# A nanobody against a NadR/Ttd14 AAA domain, one step at a time

The surface this nanobody covered was a patchwork of helices and loops, part hydrophobic and part charged, on a NadR/Ttd14 AAA domain-containing protein from Bacteroidota. The binder's CDR3 supplied most of the contacts, with help from CDR1 and the framework. All structures and binding outcomes here were computational estimates, and none was measured.

Target sequence: MTLQQPWHSDTFFVITGGPGAGKTTLLNALARQHYRCIPEAAREIIQEQLQSGGTALPWKDTALYTRLMLERSVNSYIETFNSHPGNEPVFFDRGIPDTLCYAQLINLGISEAMDLNARQFTYNSKVFLLPPWQEIYQTDTERKQTWEEAVRTYEKMVATYRLYNYQIIEIPKADIETRLAFLLSHIPDLLRK

Starting nanobody: QVQLQESGGGLVQSGGSLRLSCAASRNIVEHNTMGWYRQAPGNQRELVASISTGGITYYVDSVKGRFTISRDIAENTVYLQMNSLNPEDTAVYYCKGRLEMPLVVIIYWGKGTQVTVSS

Here is the predicted structure of the unmutated complex.
């Protein structure tokens, strides 16, 4: 079997972090400034499976759910690569390595397919990671995940992205204007809107 | 798309009771933290009661002892029994579902049902 050519874009920026770290707010702020943002796959998969009566759900067929996450993330990457102007930034709400992080968190391990796709489809080496933020985290009375679990998730994200040669740029614990300015200061001037 | 549909609101005399229902269009009640929120005119929406995936309930102080949240997983429905109602309970009541799994949070809101408590 002939190996596929690797795909890479220096204008594809991953934004990631655990739930409750402010990722959605930051992505919405980017979108309001007319930056293209690519949504994560997990929500779409869960909604589709619930509507169709499918079993690819985190509480049913976890392995199939994870495989669909990988497939959708790869397809989203390819579609963006083929349709997006090469001189404009794109912000991905999570990257392909997030699926590998998820697989490790649920004890599936990293499959050969996951490893191949994480190496074959690459983003800008700077990955923006929102840290767990204890003050915000502890005020959410509906949150299921414990603080210790949130920290462990963050640590696994760092380790997973570093395994695939990304540089972690931690977003400061600050208001949305400061976070946005920080993020934009780390991309080339010619890409800023 | 998952939808939450509230029912059981209306006009009731002070001291009366109402039972709100929230029917989910998909099988989500077992795997979501479900909750009731309310919003009076001019105020922000506030949490009233919630029930975790493990069945642990929480109530804000102003409704403790008067309101009871419950769920029927088989019927995909969440309830709010409201007793000893007073005019301060007047609000639009919203059902909320929160799915929290590793690396994903999904929030579902209902359209709301009006509760009006007359003096």
């Amino acid at each position: 079997m002939t190996l596929q050519q690797p795909w890479h874009s220096d204008t594809f920026f991953v934004i990631t972090g655990g739930p409750g770290a402010g990722k959605t707010t930051l992505l919405n702020a980017l979108a309001r400034q007319h930056y293209r943002c690519i949504p994560e796959a997990a929500r779409e998969i869960i909604q589709e499976q619930l509507q169709s009566g499918g079993t690819a759900l985190p509480w049913k067929d976890t392995a199939l759910y994870t495989r669909l996450m990988l497939e959708r993330s790869v397809n989203s990457y390819i579609e963006t690569f083929n349709s997006h102007p090469g001189n404009e930034p794109v912000f991905f709400d999570r990257g392909i390595p997030d699926t590998l992080c998820y697989a490790q968190l649920i004890n599936l391990g990293i499959s050969e397919a996951m490893d191949l796709n994480a190496r074959q489809f690459t983003y800008n080496s700077k990955v923006f990671l929102l840290p767990p933020w204890q003050e915000i985290y502890q005020t959410d009375t509906e949150r299921k995940q414990t603080w210790e679990e949130a920290v462990r998730t963050y640590e696994k994200m760092v380790a997973t992205y570093r395994l695939y040669n990304y540089q972690i740029i931690e977003i400061p614990k600050a208001d949305i204007e400061t976070r946005l300015a920080f993020l934009l200061s780390h991309i080339p001037d010619l890409l800023r809107k | 798309q998952v939808q939450l549909q509230e029912s059981g609101g209306g006009l009731v005399q002070s001291g009366g009771s109402l039972r709100l229902s929230c029917a989910a269009s998909r099988n989500i009640v077992e795997h979501n933290t479900m909750g009731w929120y309310r919003q009076a005119p001019g105020n922000q929406r506030e949490l009233v009661a919630s029930i975790s995936t493990g069945g642990i309930t929480y109530y804000v102080d102003s409704v403790k002892g008067r309101f009871t949240i419950s769920r029927d997983i088989a019927e995909n429905t969440v309830y709010l029994q409201m007793n000893s109602l007073n005019p301060e309970d007047t609000a639009v009541y919203y059902c909320k579902g929160r799915l929290e799994m590793p690396l994903v949070v999904i929030i579902y809101w209902g359209k709301g049902t009006q509760v009006t408590v007359s003096s």

Numbering runs sequentially along each chain and follows no antibody scheme. Each step mutated the reference, meaning the best design up to that point, and was compared with it.

## The base and tip of CDR3

The first step, Lys96Tyr, gave a poorer predicted binder. At the base of CDR3, the lysine had formed a salt bridge with the target's Glu142. Tyrosine still lay against that glutamate but could not pair with its charge, which probably explained the drop. The starting design remained the reference.

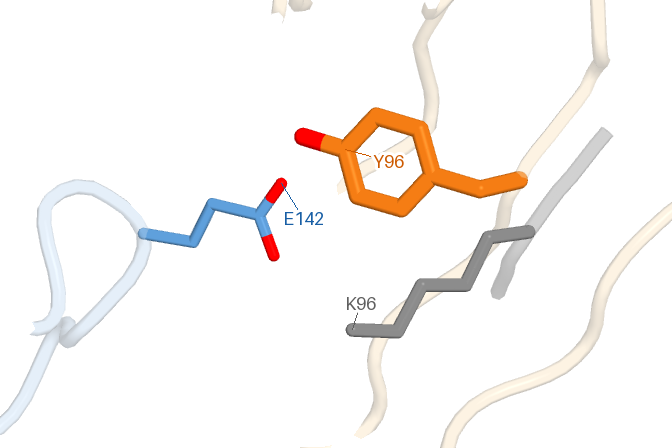
Lys96Tyr beside the target's Glu142, with the old side chain in gray, the new one in orange and target residues in blue. In every panel, a dashed line is a polar contact in that particular model; the text goes by what most predictions agree on, which may be fewer bonds.

Ile28Leu + Lys96Arg ranked far worse and was discarded. In CDR1, Ile28 had rested on the target's Leu50, while Lys96 held Glu142. Both mutations were chemically conservative, yet the complex could not be modelled reliably, so there were no new contacts to interpret and neither could be singled out.

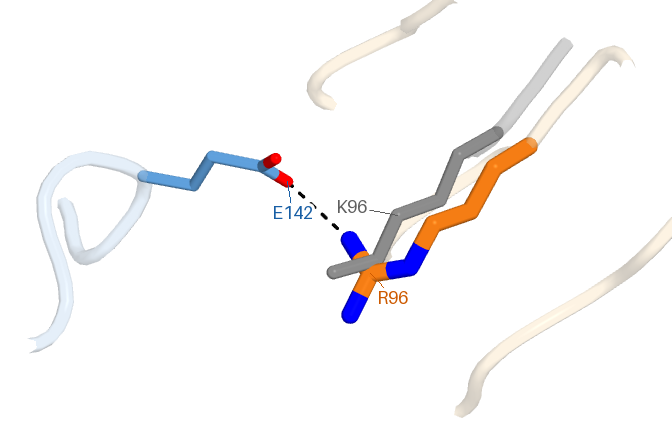
Lys96Arg with the target's Glu142.

With Met101Tyr + Leu103Met, in the middle of CDR3, predicted affinity increased. Tyr101 kept the methionine's contacts with the target's Pro58 and Trp59, surfaces that generally suit an aromatic ring. Met103 preserved the backbone hydrogen bond to target Arg94 and the packing against Arg94, Tyr102, Leu105 and Met157, and also reached target Asp98 and Cys101. Its longer, more flexible side chain may have filled this pocket better. The binder's His31 gained a hydrogen bond to Trp59 too. The credit could not be divided between the mutations, and both entered the reference.

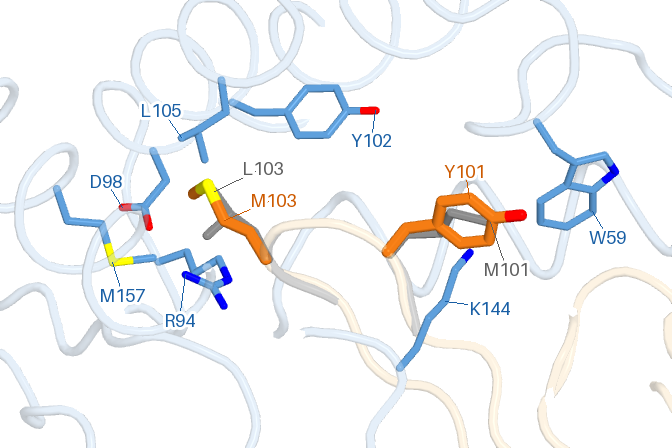
Met101Tyr + Leu103Met among target residues including Trp59, Arg94, Asp98, Tyr102, Leu105 and Met157.

## CDR1 along the target helix

Arg26Gln ranked about the same. The arginine had both touched and hydrogen-bonded to the target's Gln51, whereas glutamine only touched it. That bond apparently contributed little, and the reference kept Arg26.

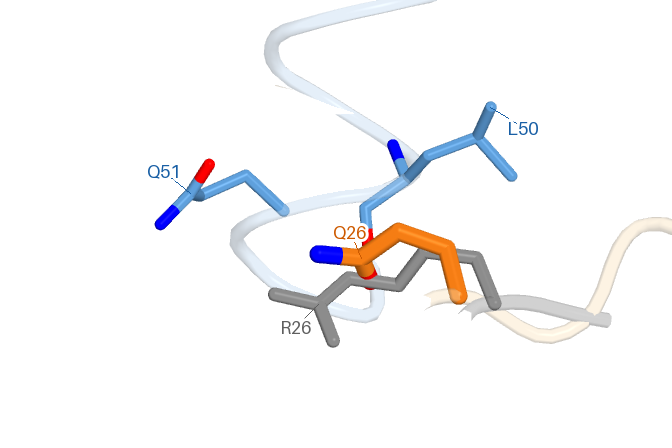
Arg26Gln near the target's Leu50 and Gln51.

Ile28Val was computed to be unfavorable and was dropped. One carbon shorter than isoleucine, valine no longer made consistent contact with the target's Leu50, suggesting that this hydrophobic contact depended on the side chain's reach. Elsewhere, the binder's Tyr58 lost contact with target Thr141.

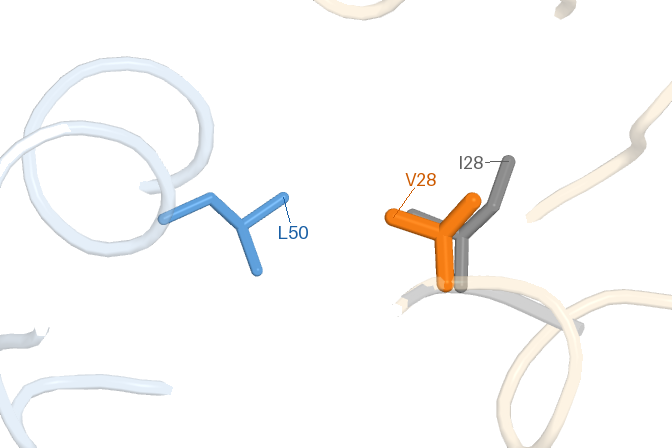
Ile28Val next to the target's Leu50.

## The pocket rim and the charged loop

Predicted affinity decreased sharply with Pro102His, in CDR3. The proline had sat against the target's Tyr102. Histidine kept that contact and added the target's Ile106, while the binder's Glu100 traded its packing against target Gln145 for Pro19. The extra contact was evidently no compensation, perhaps because proline's ring had held the loop in shape. Proline stayed.

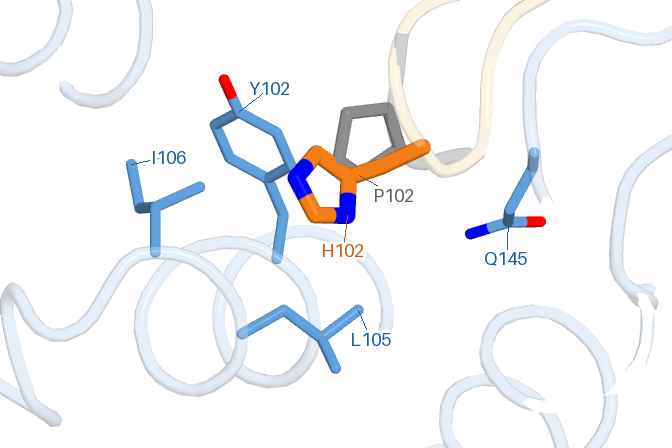
Pro102His with the target's Tyr102, Leu105, Ile106 and Gln145.

Gly35Asp, at the end of CDR1, made a much poorer predicted binder and was rejected. Glycine had only grazed the target's Glu142, and aspartate found no stable partner. The binder's Tyr37 lost both its hydrogen bond and its packing with Glu142, and Lys96 lost its packing there as well. Added bulk and negative charge probably pushed the glutamate away from its partners.

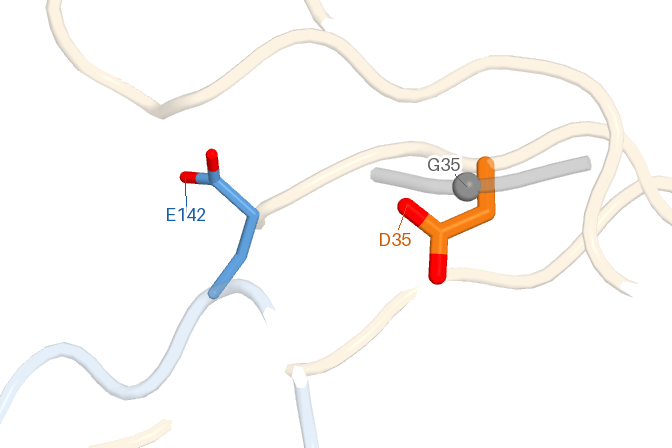
Gly35Asp near the target's Glu142.

Glu100Asn also ranked far worse. This CDR3 glutamate had lain along the target's Lys144 and Gln145 and hydrogen-bonded to their backbone. Asparagine, shorter and neutral, held none of these contacts, and the binder's Tyr37 and Tyr58 lost packing against the same loop. A carboxylate is a good acceptor for backbone NH groups, so length and charge may both have mattered. Glu100 was retained.

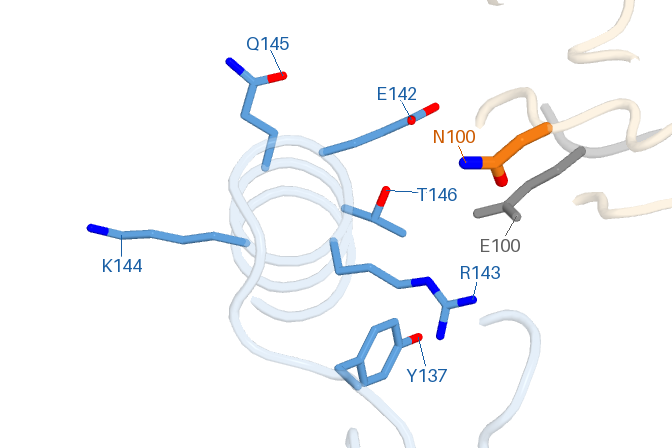
Glu100Asn beside the target's Tyr137 and its loop from Glu142 to Thr146.

Lys96Ala decreased predicted affinity and was not kept. Alanine gave up both the salt bridge and the packing with the target's Glu142. Since tyrosine had kept the packing and still ranked worse, the missing positive charge was the simplest explanation for both results.

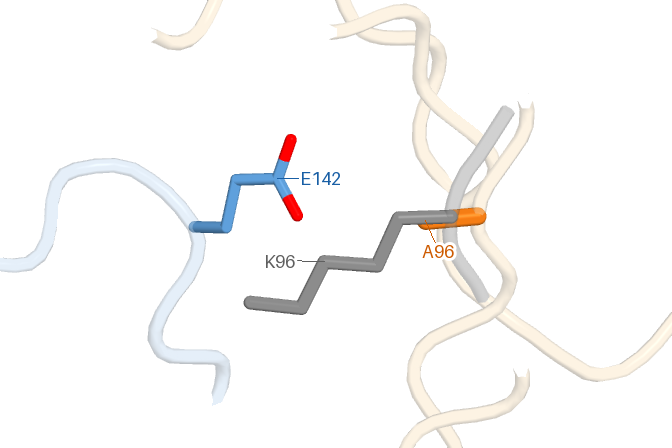
Lys96Ala with the target's Glu142.

Val105Glu, in CDR3, produced a better predicted binder. Valine had touched the target's Pro19 and made a backbone hydrogen bond to target Arg43. Glutamate lost the former, kept the latter and added a salt bridge to target Arg143. That arginine had started out close to the binder's own Arg98, so a negative charge may also have eased their repulsion. Glu105 joined the reference.

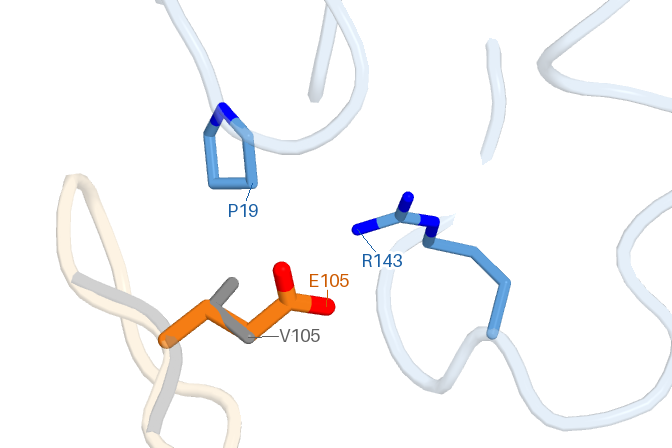
Val105Glu with the target's Pro19 and Arg143.

In CDR1, Thr33Asp was computed to be unfavorable. Threonine had nestled against the target's Glu142, but aspartate only brushed Glu142 and Lys144, and the binder's Glu100 lost its packing against target Gln145. As at position 35, an acid near Glu142 was probably repelled. The reference was unchanged.

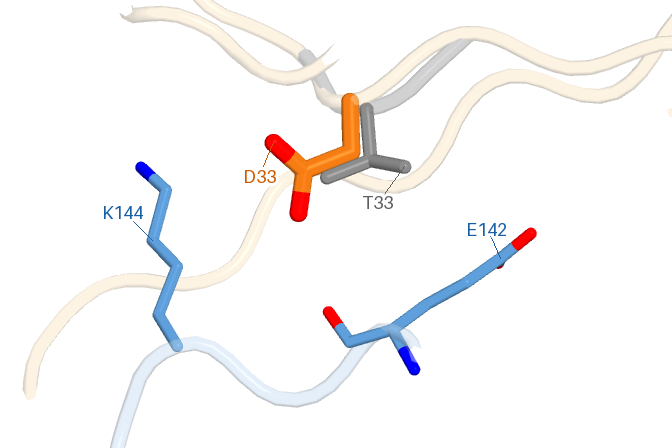
Thr33Asp near the target's Glu142 and Lys144.

## The periphery and the CDR3 core

Gly54Ser left predicted affinity essentially unchanged. Neither residue at this CDR2 position made lasting contact with the target, which fitted the neutral result. Glycine was kept.

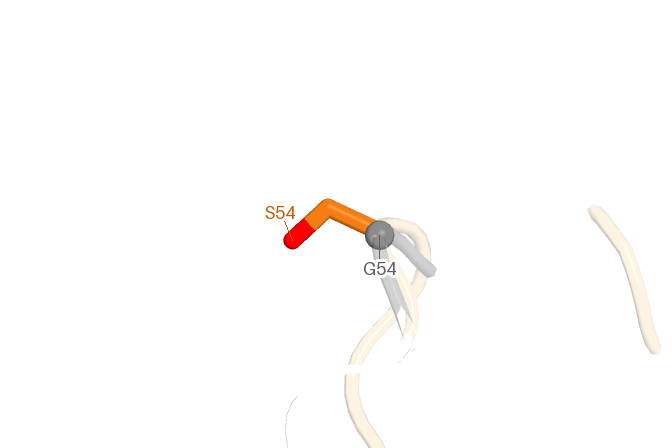
Gly54Ser, with no target residue close enough to be drawn.

Pro102Gly ranked worse and was set aside. Glycine gained a backbone hydrogen bond to the target's Gln145 but lost the contact with target Tyr102. Both a larger and a smaller residue had now fared worse here, each despite a new contact, which pointed to the rigidity and compact shape of proline.

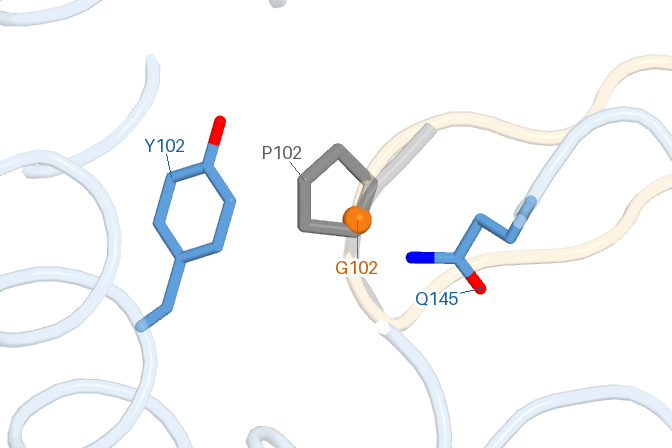
Pro102Gly with the target's Tyr102 and Gln145.

Asn32Ala, in CDR1, increased predicted affinity and was carried forward. Neither side chain made consistent contact with the target. The binder's framework Leu47 gained contact with target Glu142, while its Thr33 and Arg98 lost theirs and its Leu99 left target Ile46. These shifts did not explain the gain, which may have come indirectly from the conformation of CDR1.

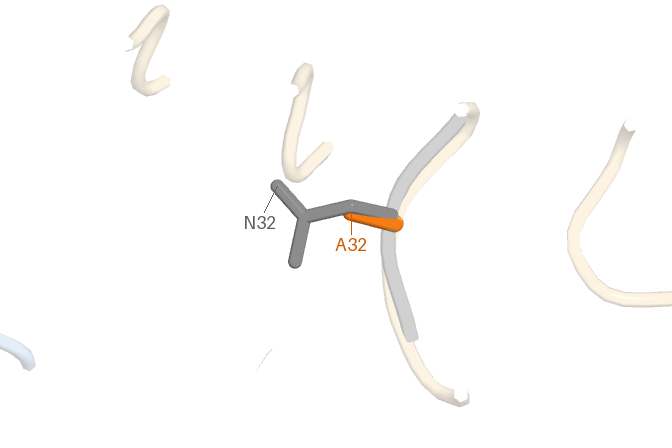
Asn32Ala, with no target residue near enough to appear.

Ile28Glu was computed to be strongly unfavorable, so isoleucine stayed. Glutamate hardly reached the target's Leu50, and the binder's Gln1 and Arg26 lost their hydrogen bonds to target Gln47 and Gln51, respectively. A charged group is a poor partner for leucine. As with valine, losing the hydrophobic contact was the likely cost, here apparently loosening neighboring contacts too.

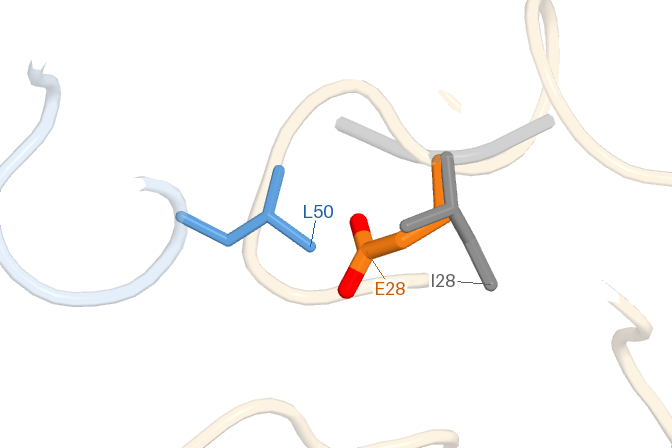
Ile28Glu next to the target's Leu50.

Tyr101Val + Met103Asp gave a far poorer predicted binder and was not adopted. Val101 still touched the target's Pro58 but lost Trp59. Asp103 kept its backbone hydrogen bond and packing with target Arg94 and added a salt bridge to it. However, it lost the rest of the pocket and brought its charge close to target Asp98. One ion pair seemingly could not replace so much packing, although the effects of the two mutations could not be separated.

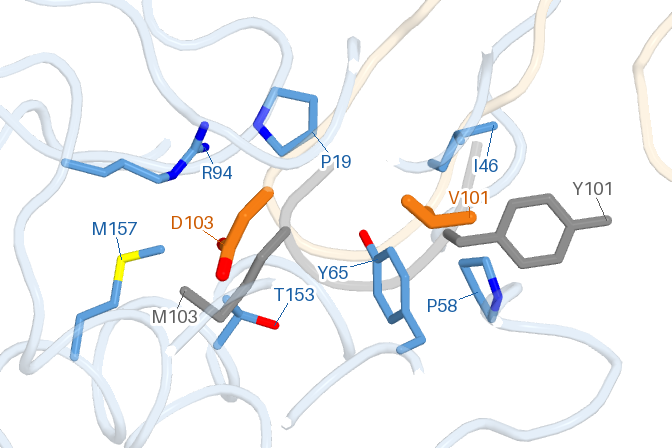
Tyr101Val + Met103Asp among target residues including Ile46, Pro58, Tyr65, Arg94 and Met157.

## The whole interface

The best design carried Asn32Ala + Met101Tyr + Leu103Met + Val105Glu. It ranked far better than the starting nanobody, and its interface was predicted with confidence.

Final nanobody: QVQLQESGGGLVQSGGSLRLSCAASRNIVEHATMGWYRQAPGNQRELVASISTGGITYYVDSVKGRFTISRDIAENTVYLQMNSLNPEDTAVYYCKGRLEYPMVEIIYWGKGTQVTVSS

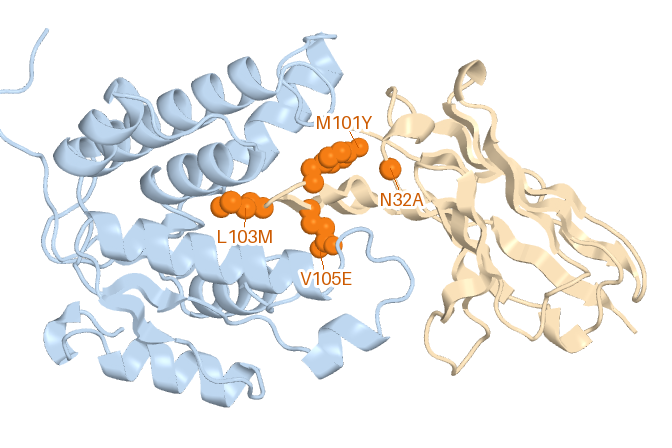
The whole final complex, with the target in pale blue, the binder in pale orange and the side chains that differ from the start as orange spheres.

The predictions favored a largely hydrophobic CDR3 core. Binder Met103 filled the pocket around target Arg94, Tyr102, Leu105 and Met157, and Tyr101 covered target Pro58 and Trp59, although these two were only ever changed together. Between them, rigid Pro102 did better than either replacement. In CDR1, Ile28 offered the hydrophobic reach that target Leu50 appeared to need.

Along the target's charged loop, the predictions favored complementary side chains: binder Lys96 and Tyr37 for Glu142, Glu100 for the backbone of Lys144 and Gln145, and Glu105 for Arg143. Alanine was preferred to asparagine at binder position 32, for unclear reasons, while positions 26 and 54 tolerated the one mutation tried at each.

The changes to avoid, by these predictions, were acids at binder positions 33 and 35 near target Glu142, loss of the charge at 96 or 100, a shorter or charged residue at 28, and small or acidic residues in place of the bulky pair at 101 and 103.